Interviewer: What surface of the target does this binder cover?

Designer: Two helical stretches and their neighbouring loops on a molybdopterin-guanine dinucleotide biosynthesis protein from Propionibacteriaceae, where nonpolar side chains lie among charged ones. All structures and binding effects here are computed, so they are plausible estimates rather than measurements.

Interviewer: The target sequence is MGTFDAIILTGGRSSRMGSPKQRLRYAGATLLHRAYAACTGARALVVAGPLEPDSPAGMRFAPEDPPFGGPVAGIASGLLAIDDPAEWVLVLAVDHPELPAAVPALLGAASGLTDDIDSVLVDHGGRTQTLLGMHRQRSLRRAVQDLDQIRNASVRQLFSPLRTHTIELAGIDLSDVDEPPDADRFGIALPPH

The starting minibinder is MTEVERLKKVFYEKQEIKKERFQEYLKEKKLSGKERKKAEEDFEEEMEWAEKVFLKMIKYYEQ

Predicted complex (target, then binder):
């Protein structure tokens, strides 16, 4: 496997949780810091989301413009911010607290692939986790370019031309955190009023 | 200046910096012949890609 860049996807239009999801704490760190730590070894790392004060020095931000265009717009913003693109790009959303734990398996699977595969995604319980993936950066860039529109495009539309390999992971709760019961399930404390 | 005009200004200034850095790269690596032509084609493809994607992203400001 060649080198890889990383795009971390944060934020939505509003937080039902009383705080932006990237600032929620799980297992001793914010969701953003957990995602950042999982991308160790990335050549370039870009957070496709709003600036966060007190971020690590290596954490560079590429907010969507216009904002809140959905995950495809976030991916496009991240790709635009990467100069001299590496062969692979890792895309990772912060709102799945356990997706960072899947990154090593994803990197391992990508390292053995032939040129006829564009993307490696994680499959769990019969569901593909579309916001964690290793993609050949040239292929992902072409898929973005070929969309009729980027804002509010679906991730399924973006990935439809990509030849995808899935890996199965067991024993990890890969669900997202969108509402307070989700936070309770993961043991994430929500801010008071 | 409109939001679109500001965004375009920033984008095209970045693109000009990339062009300058690429010319420096060509001189540093002393590329010639087919190797140089391949590098130039790859660079132009990346620049065209970036412009197409950028313009799609900002068209919502022009509605």
């Amino acid at each position: 496997m060649g080198t890889f860049d990383a795009i971390i996807l944060t934020g939505g239009r509003s937080s039902r949780m009383g705080s932006p999801k990237q600032r929620l704490r799980y297992a001793g760190a914010t969701l953003l810091h957990r995602a950042y730590a999982a991308c160790t070894g990335a050549r370039a790392l870009v957070v496709a989301g709003p600036l966060e004060p007190d971020s690590p020095a290596g954490m560079r931000f590429a907010p969507e413009d216009p904002p809140f265009g959905g995950p495809v717009a976030g991916i496009a913003s991240g790709l635009l911010a990467i100069d001299d693109p590496a062969e692979w790009v890792l895309v990772l959303a912060v709102d799945h607290p356990e997706l960072p734990a899947a990154v090593p398996a994803l990197l391992g699977a990508a390292s053995g692939l032939t040129d006829d595969i564009d993307s490696v995604l994680v499959d769990h319980g019969g569901r593909t986790q579309t916001l964690l993936g290793m993609h050949r950066q040239r292929s992902l860039r072409r898929a973005v370019q070929d969309l009729d529109q980027i804002r509010n495009a679906s991730v399924r539309q973006l990935f439809s031309p990509l030849r995808t390999h899935t890996i199965e992971l067991a024993g990890i709760d890969l669900s997202d955190v969108d509402e307070p019961p989700d936070a309770d399930r993961f043991g994430i404390a929500l801010p008071p009023h | 200046m409109t939001e679109v005009e500001r965004l375009k200004k920033v984008f095209y200034e970045k693109q000009e910096i990339k062009k300058e850095r690429f010319q420096e790269y060509l001189k540093e690596k002393k590329l010639s012949g087919k190797e140089r032509k391949k590098a130039e084609e790859d660079f132009e493809e990346e620049m065209e890609w970036a412009e197409k994607v950028f313009l799609k992203m900002i068209k919502y400001y022009e509605q």

How do they meet?

Designer: The binder's second helix lays Trp49, Val53 and Met57 against target residues including Leu80, Val144 and Ile150. Its first helix reaches the target's Asp65 and Asp83. Every residue we number 64 or above is the target's; lower numbers are the binder's.

Interviewer: The first round is K18A+F54R. Lys18 forms a salt bridge with Asp83, and Phe54 grazes Leu80. Does this make the binder stickier?

Designer: No, it is predicted to be far less sticky, and no reliable binding arrangement emerges. Losing the bridge or putting a charge near Leu80 could each be responsible.

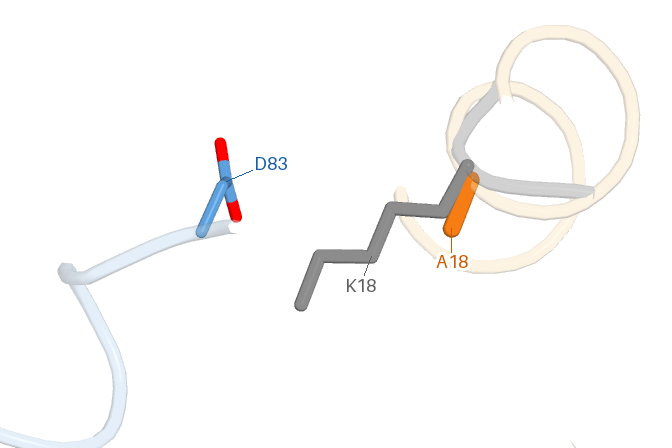
K18A near target Asp83, overlaid on the earlier design, with the old side chain gray, the new one orange and target residues blue. Throughout, dashed lines are the polar contacts of just the one model drawn; the discussion ignores those that don't recur across predictions.

Interviewer: Next is R21E+K56Q. Arg21 brushes Asp83, while Lys56 hydrogen-bonds to the backbone of Gln145 and Leu147 and rests on Ile150. What happens to affinity?

Designer: Predicted affinity falls. Glu21 makes no lasting contact. Gln56 keeps Leu147 and Ile150 but loses the bond to Gln145, and Val53 leaves Gln145 too. Lysine may serve those backbone oxygens better, though the new acid near Asp83 could also matter.

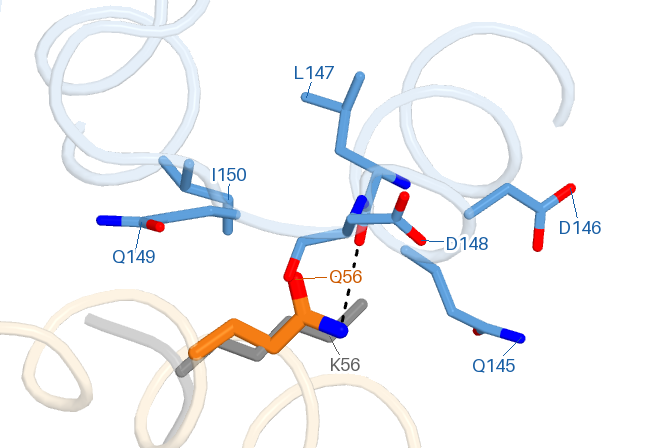
K56Q beside target residues Gln145 through Ile150.

Interviewer: In K14F+Y60K, Lys14 starts out hydrogen-bonded to the backbone of Leu80. Tyr60 lies against Arg151 and bonds to its backbone. Is the change favourable?

Designer: It is strongly unfavourable in the prediction. Phe14 finds no stable partner, Lys60 only skims Asn152, and Val53 loses Gln145. Two backbone bonds disappear together, so I can't apportion the damage.

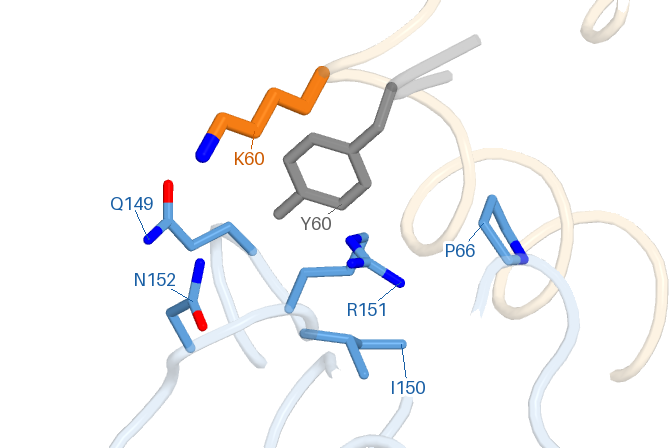
Y60K with target Pro66, Arg151 and Asn152.

Interviewer: K56Q+Y60R replaces the lysine holding Gln145 and Leu147 and the tyrosine on Arg151. Is that deleterious?

Designer: Yes, modelled binding weakens. Gln56 still touches Ile150 but bonds to the backbone of Asp148 instead. Arg60 makes only glancing contacts, and a positive charge may be a poor neighbour for Arg151.

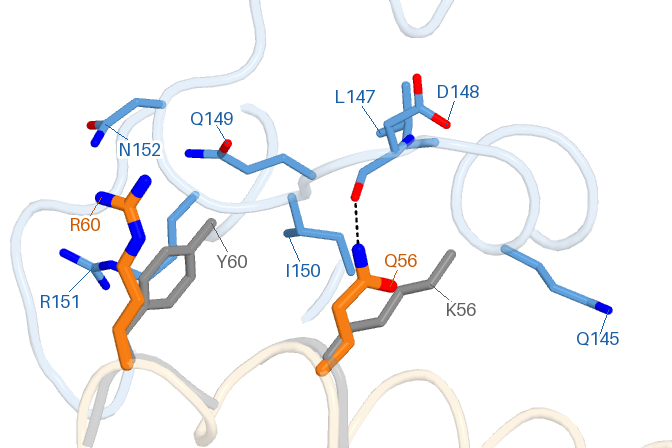
K56Q+Y60R with target Gln145, Leu147, Asp148, Ile150 and Arg151.

Interviewer: Now W49F. Trp49 sits against Leu79, Leu80, Arg141 and Gln145, with a hydrogen bond to the backbone of Arg141. Does this give better affinity than the best design so far, still the original?

Designer: Yes, predicted affinity is better, and W49F carries forward. Phe49 gives up that bond and Gln145, keeps the other packing and adds Val144. Elsewhere, Glu45 meets Arg138 and Tyr61 settles against Asp65, while Val53 loses Gln145. The smaller ring probably fits this nonpolar patch more snugly.

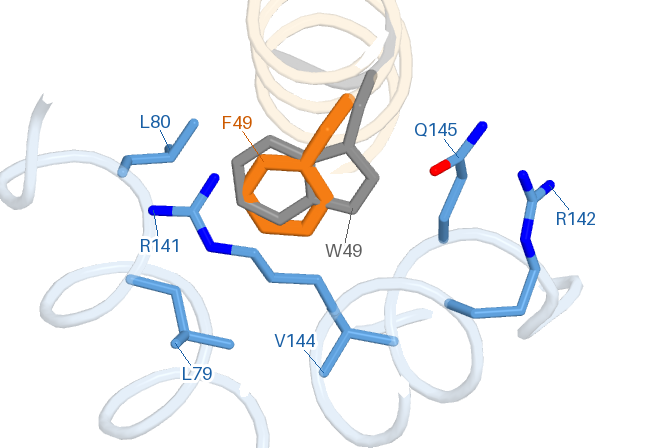
W49F among target Leu79, Leu80, Arg141, Val144 and Gln145.

Interviewer: F49M puts methionine where that ring meets the two leucines, Arg141 and Val144. Is the binder stickier?

Designer: No, it is expected to be much less sticky, with no dependable placement on the target. Methionine is nonpolar too, so the site seems to need a flat, rigid ring as well.

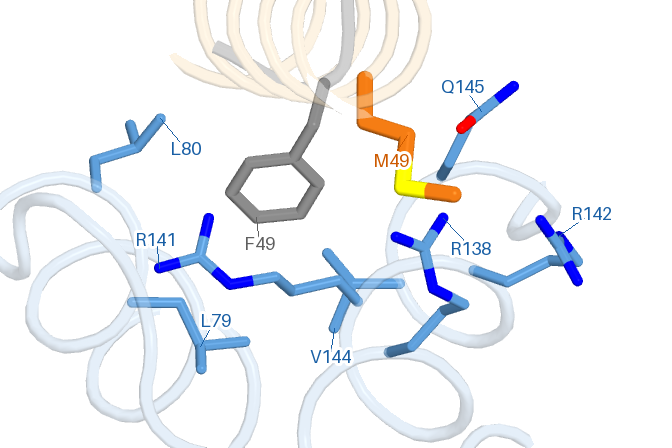
F49M with target Leu79, Leu80, Arg141 and Val144.

Interviewer: Val53 nestles against Leu80, Val144 and Ile150. What does V53A do to affinity?

Designer: It sharply reduces predicted affinity, and the binder's position becomes uncertain. Removing just two methyl groups presumably leaves a gap among those three nonpolar side chains.

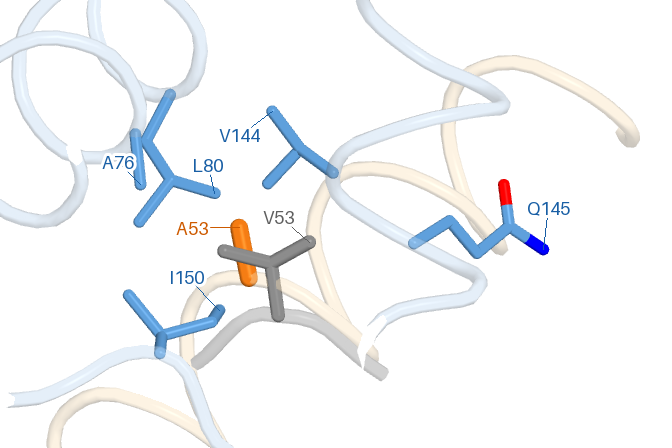
V53A, overlaid on the earlier design, with target Leu80, Val144 and Ile150.

Interviewer: F49W+V53D changes both of those residues, which share Leu80 and Val144. Is it favourable?

Designer: No, it is computed to be unfavourable, and the binder sits differently. Trp49 now bonds to the backbone of Ala76 and reaches Ile150, while Asp53 forms a salt bridge with Arg141 and a hydrogen bond with Gln145. The acid may seek polar partners at the expense of the original fit, but the tryptophan could share the blame.

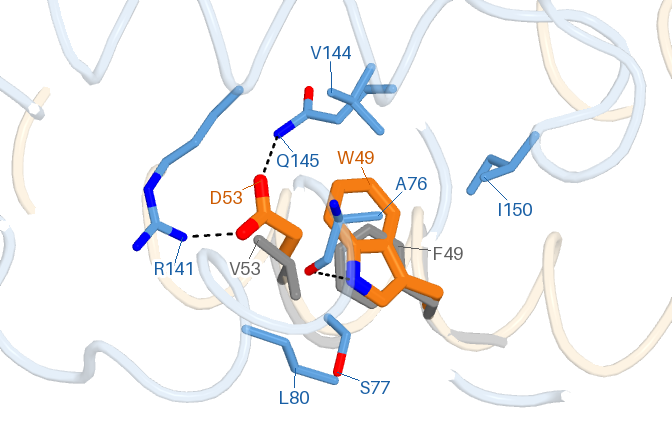
F49W+V53D with target Ala76, Arg141, Gln145 and Ile150, the previous binder superimposed.

Interviewer: Consider K59E+Y61R. Lys59 hardly reaches Asp148; Tyr61 hydrogen-bonds to Asp65 and leans on it and Pro66. Is this deleterious?

Designer: No, it is predicted to be about neutral, and the best design so far stays. Glu59 has no persistent contact. Arg61 forms a salt bridge with Asp65, perhaps making up for the lost ring packing.

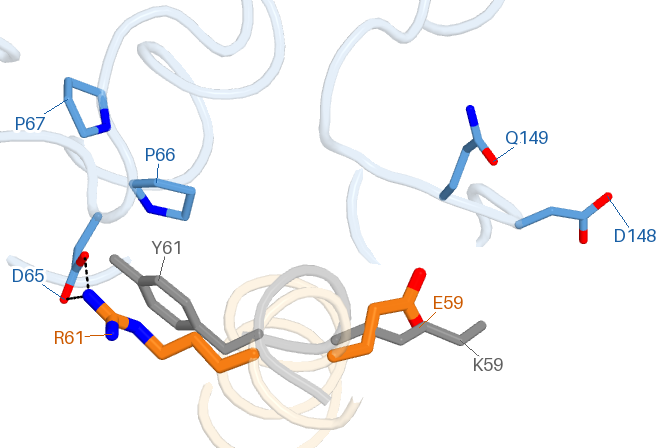
K59E+Y61R with target Asp65, Pro66 and Asp148.

Interviewer: F49H+Y60D replaces the ring on Leu79 and Leu80 and the tyrosine now resting on Pro66 and Arg151. Does it beat the best design so far?

Designer: No, predicted affinity is far poorer, without a trustworthy bound structure. Histidine may be too polar for the leucines, though Asp60 could contribute.

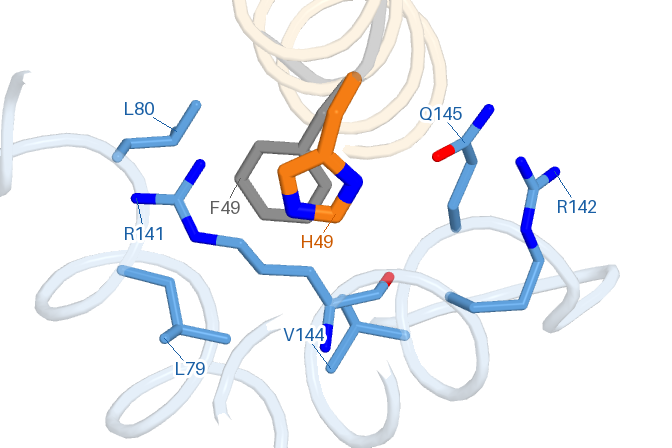
F49H, overlaid on the earlier design, with target Leu79, Leu80, Arg141 and Val144.

Interviewer: In L7K+E41A, Leu7 is only just touching Asp65, and Glu41 has no regular target contact. Does the pair make the binder stickier?

Designer: Yes, it is stickier in the prediction, and both replacements join Phe49. Lys7 forms a salt bridge with Asp65, and Glu45 gains one with Arg142. Ala41 stays clear of the target. Giving an acid a positive partner is a plausible reason, but this round doesn't separate the two replacements.

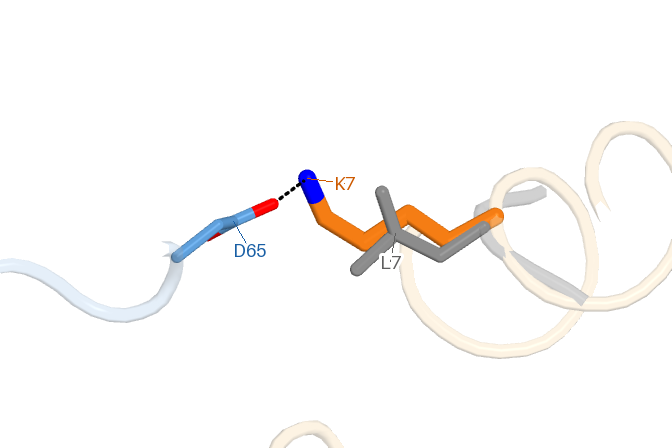
L7K beside target Asp65.

Interviewer: What does K7F do to affinity, replacing the lysine paired with Asp65?

Designer: It greatly reduces computed affinity. Phe7 lies against Asp65 but cannot balance its charge. Glu45 also loses its bridge to Arg142, and Phe49 loses Leu80, suggesting that the disturbance spreads across the interface.

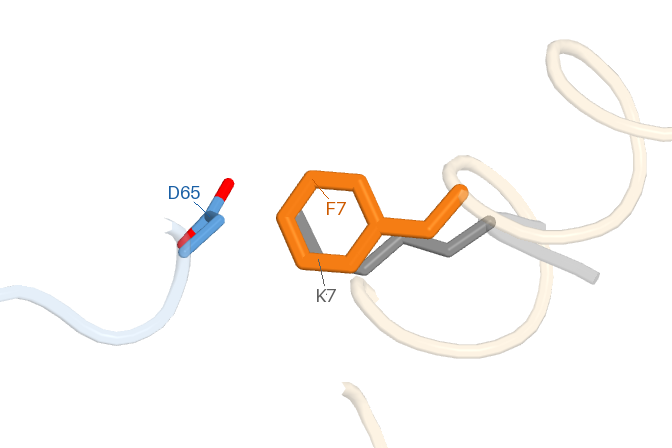
K7F beside target Asp65.

Interviewer: K7L+Y60H changes that same lysine along with Tyr60, which rests on Arg151. Is it favourable?

Designer: No, the prediction is unfavourable. Leu7 scarcely reaches Asp65, and the binder's Glu3 ends up near that acid, like charge against like. His60 packs against Pro66 and Arg151, so I suspect the missing salt bridge, though histidine isn't cleared.

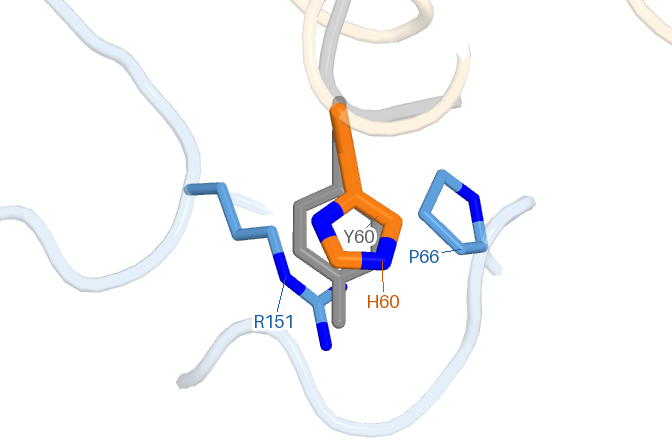
Y60H with target Pro66 and Arg151.

Interviewer: Take V4A+Y60P. Val4 has no consistent target contact, and Tyr60 is against Arg151. Is this deleterious?

Designer: No, it is predicted to be advantageous, and both replacements are kept. Ala4 remains out of contact, Pro60 touches Pro66 and Arg151, and Glu46 is no longer close to the similarly charged Asp83. Proline often disrupts helices, but may be tolerated so near the chain's end. His60 has the same partners, so contacts alone don't explain the gain, and Ala4 may play a part.

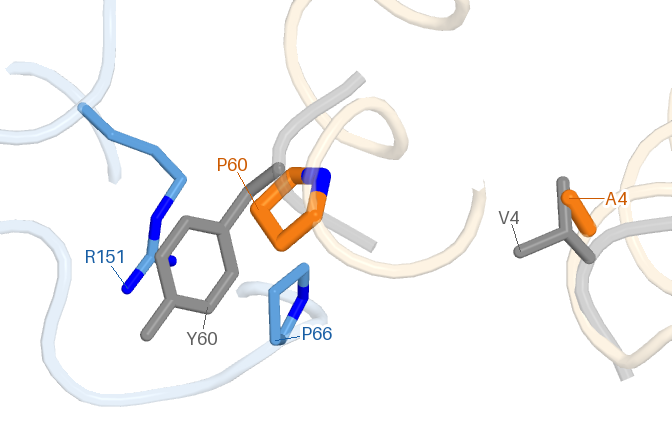
V4A+Y60P with target Pro66 and Arg151.

Interviewer: Then E46A+K56T. Glu46 rests on Pro85 and bonds to the backbone of Asp84, though near its negative charge. Lys56 holds Gln145, Leu147 and Ile150. Is affinity better than for the best design so far?

Designer: No, expected affinity is poorer, so neither is kept. Ala46 loses touch with the target, and Thr56 retains only Ile150. Val53, Met57 and Pro60 each lose a contact too. The shorter side chains probably cannot reach the target's backbone, a loss that seems to outweigh any relief from repulsion.

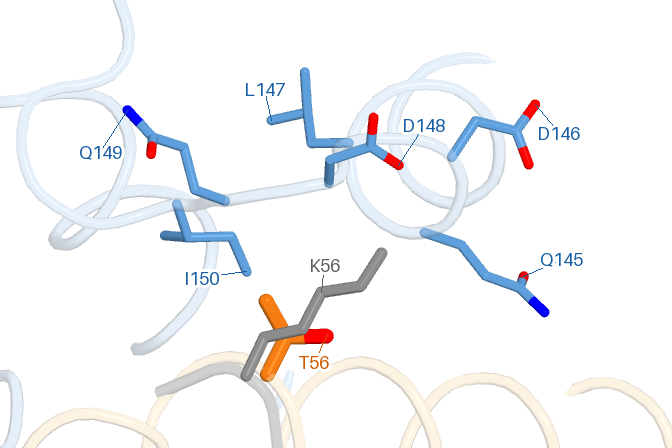
K56T beside target residues Gln145 through Ile150.

Interviewer: Which design is best overall?

Designer: The one carrying V4A+L7K+E41A+W49F+Y60P. It has a confidently modelled interface and is predicted to bind far better than the start. Its sequence is MTEAERKKKVFYEKQEIKKERFQEYLKEKKLSGKERKKAEADFEEEMEFAEKVFLKMIKPYEQ

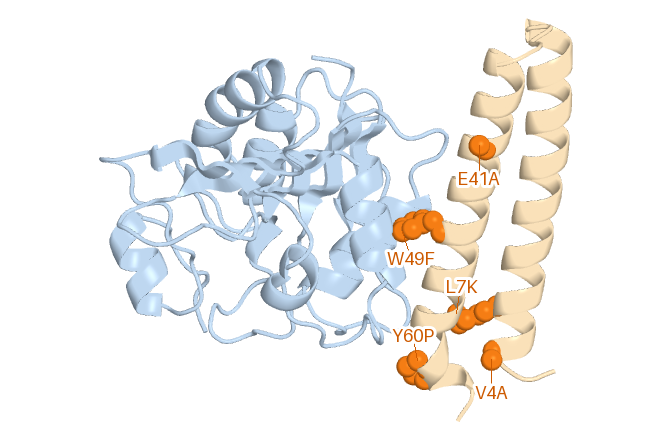
The final complex, with the target pale blue, the binder pale orange and side chains that differ from the start as orange spheres.

Interviewer: What does this target want from a binder?

Designer: The predictions favour a nonpolar centre, with phenylalanine at binder position 49 against the target's Leu79, Leu80 and Val144, and valine at 53 reaching Leu80, Val144 and Ile150. Met57 extends that packing, though it is never varied.

Around the centre, they favour complementary charges, most clearly Lys7 facing Asp65. Lys18 also pairs with Asp83, Asp42 with Arg138, and Glu45 with Arg138 and Arg142. Long polar side chains, Lys56 and Glu46, reach the target's backbone, although the evidence for them comes from paired replacements. So does the support for proline at 60 and for either tyrosine or arginine at 61.

They argue against methionine at 49, alanine at 53 and a nonpolar residue at 7, and more tentatively against polar residues in the centre, shortening Lys56 or placing a charge at 60.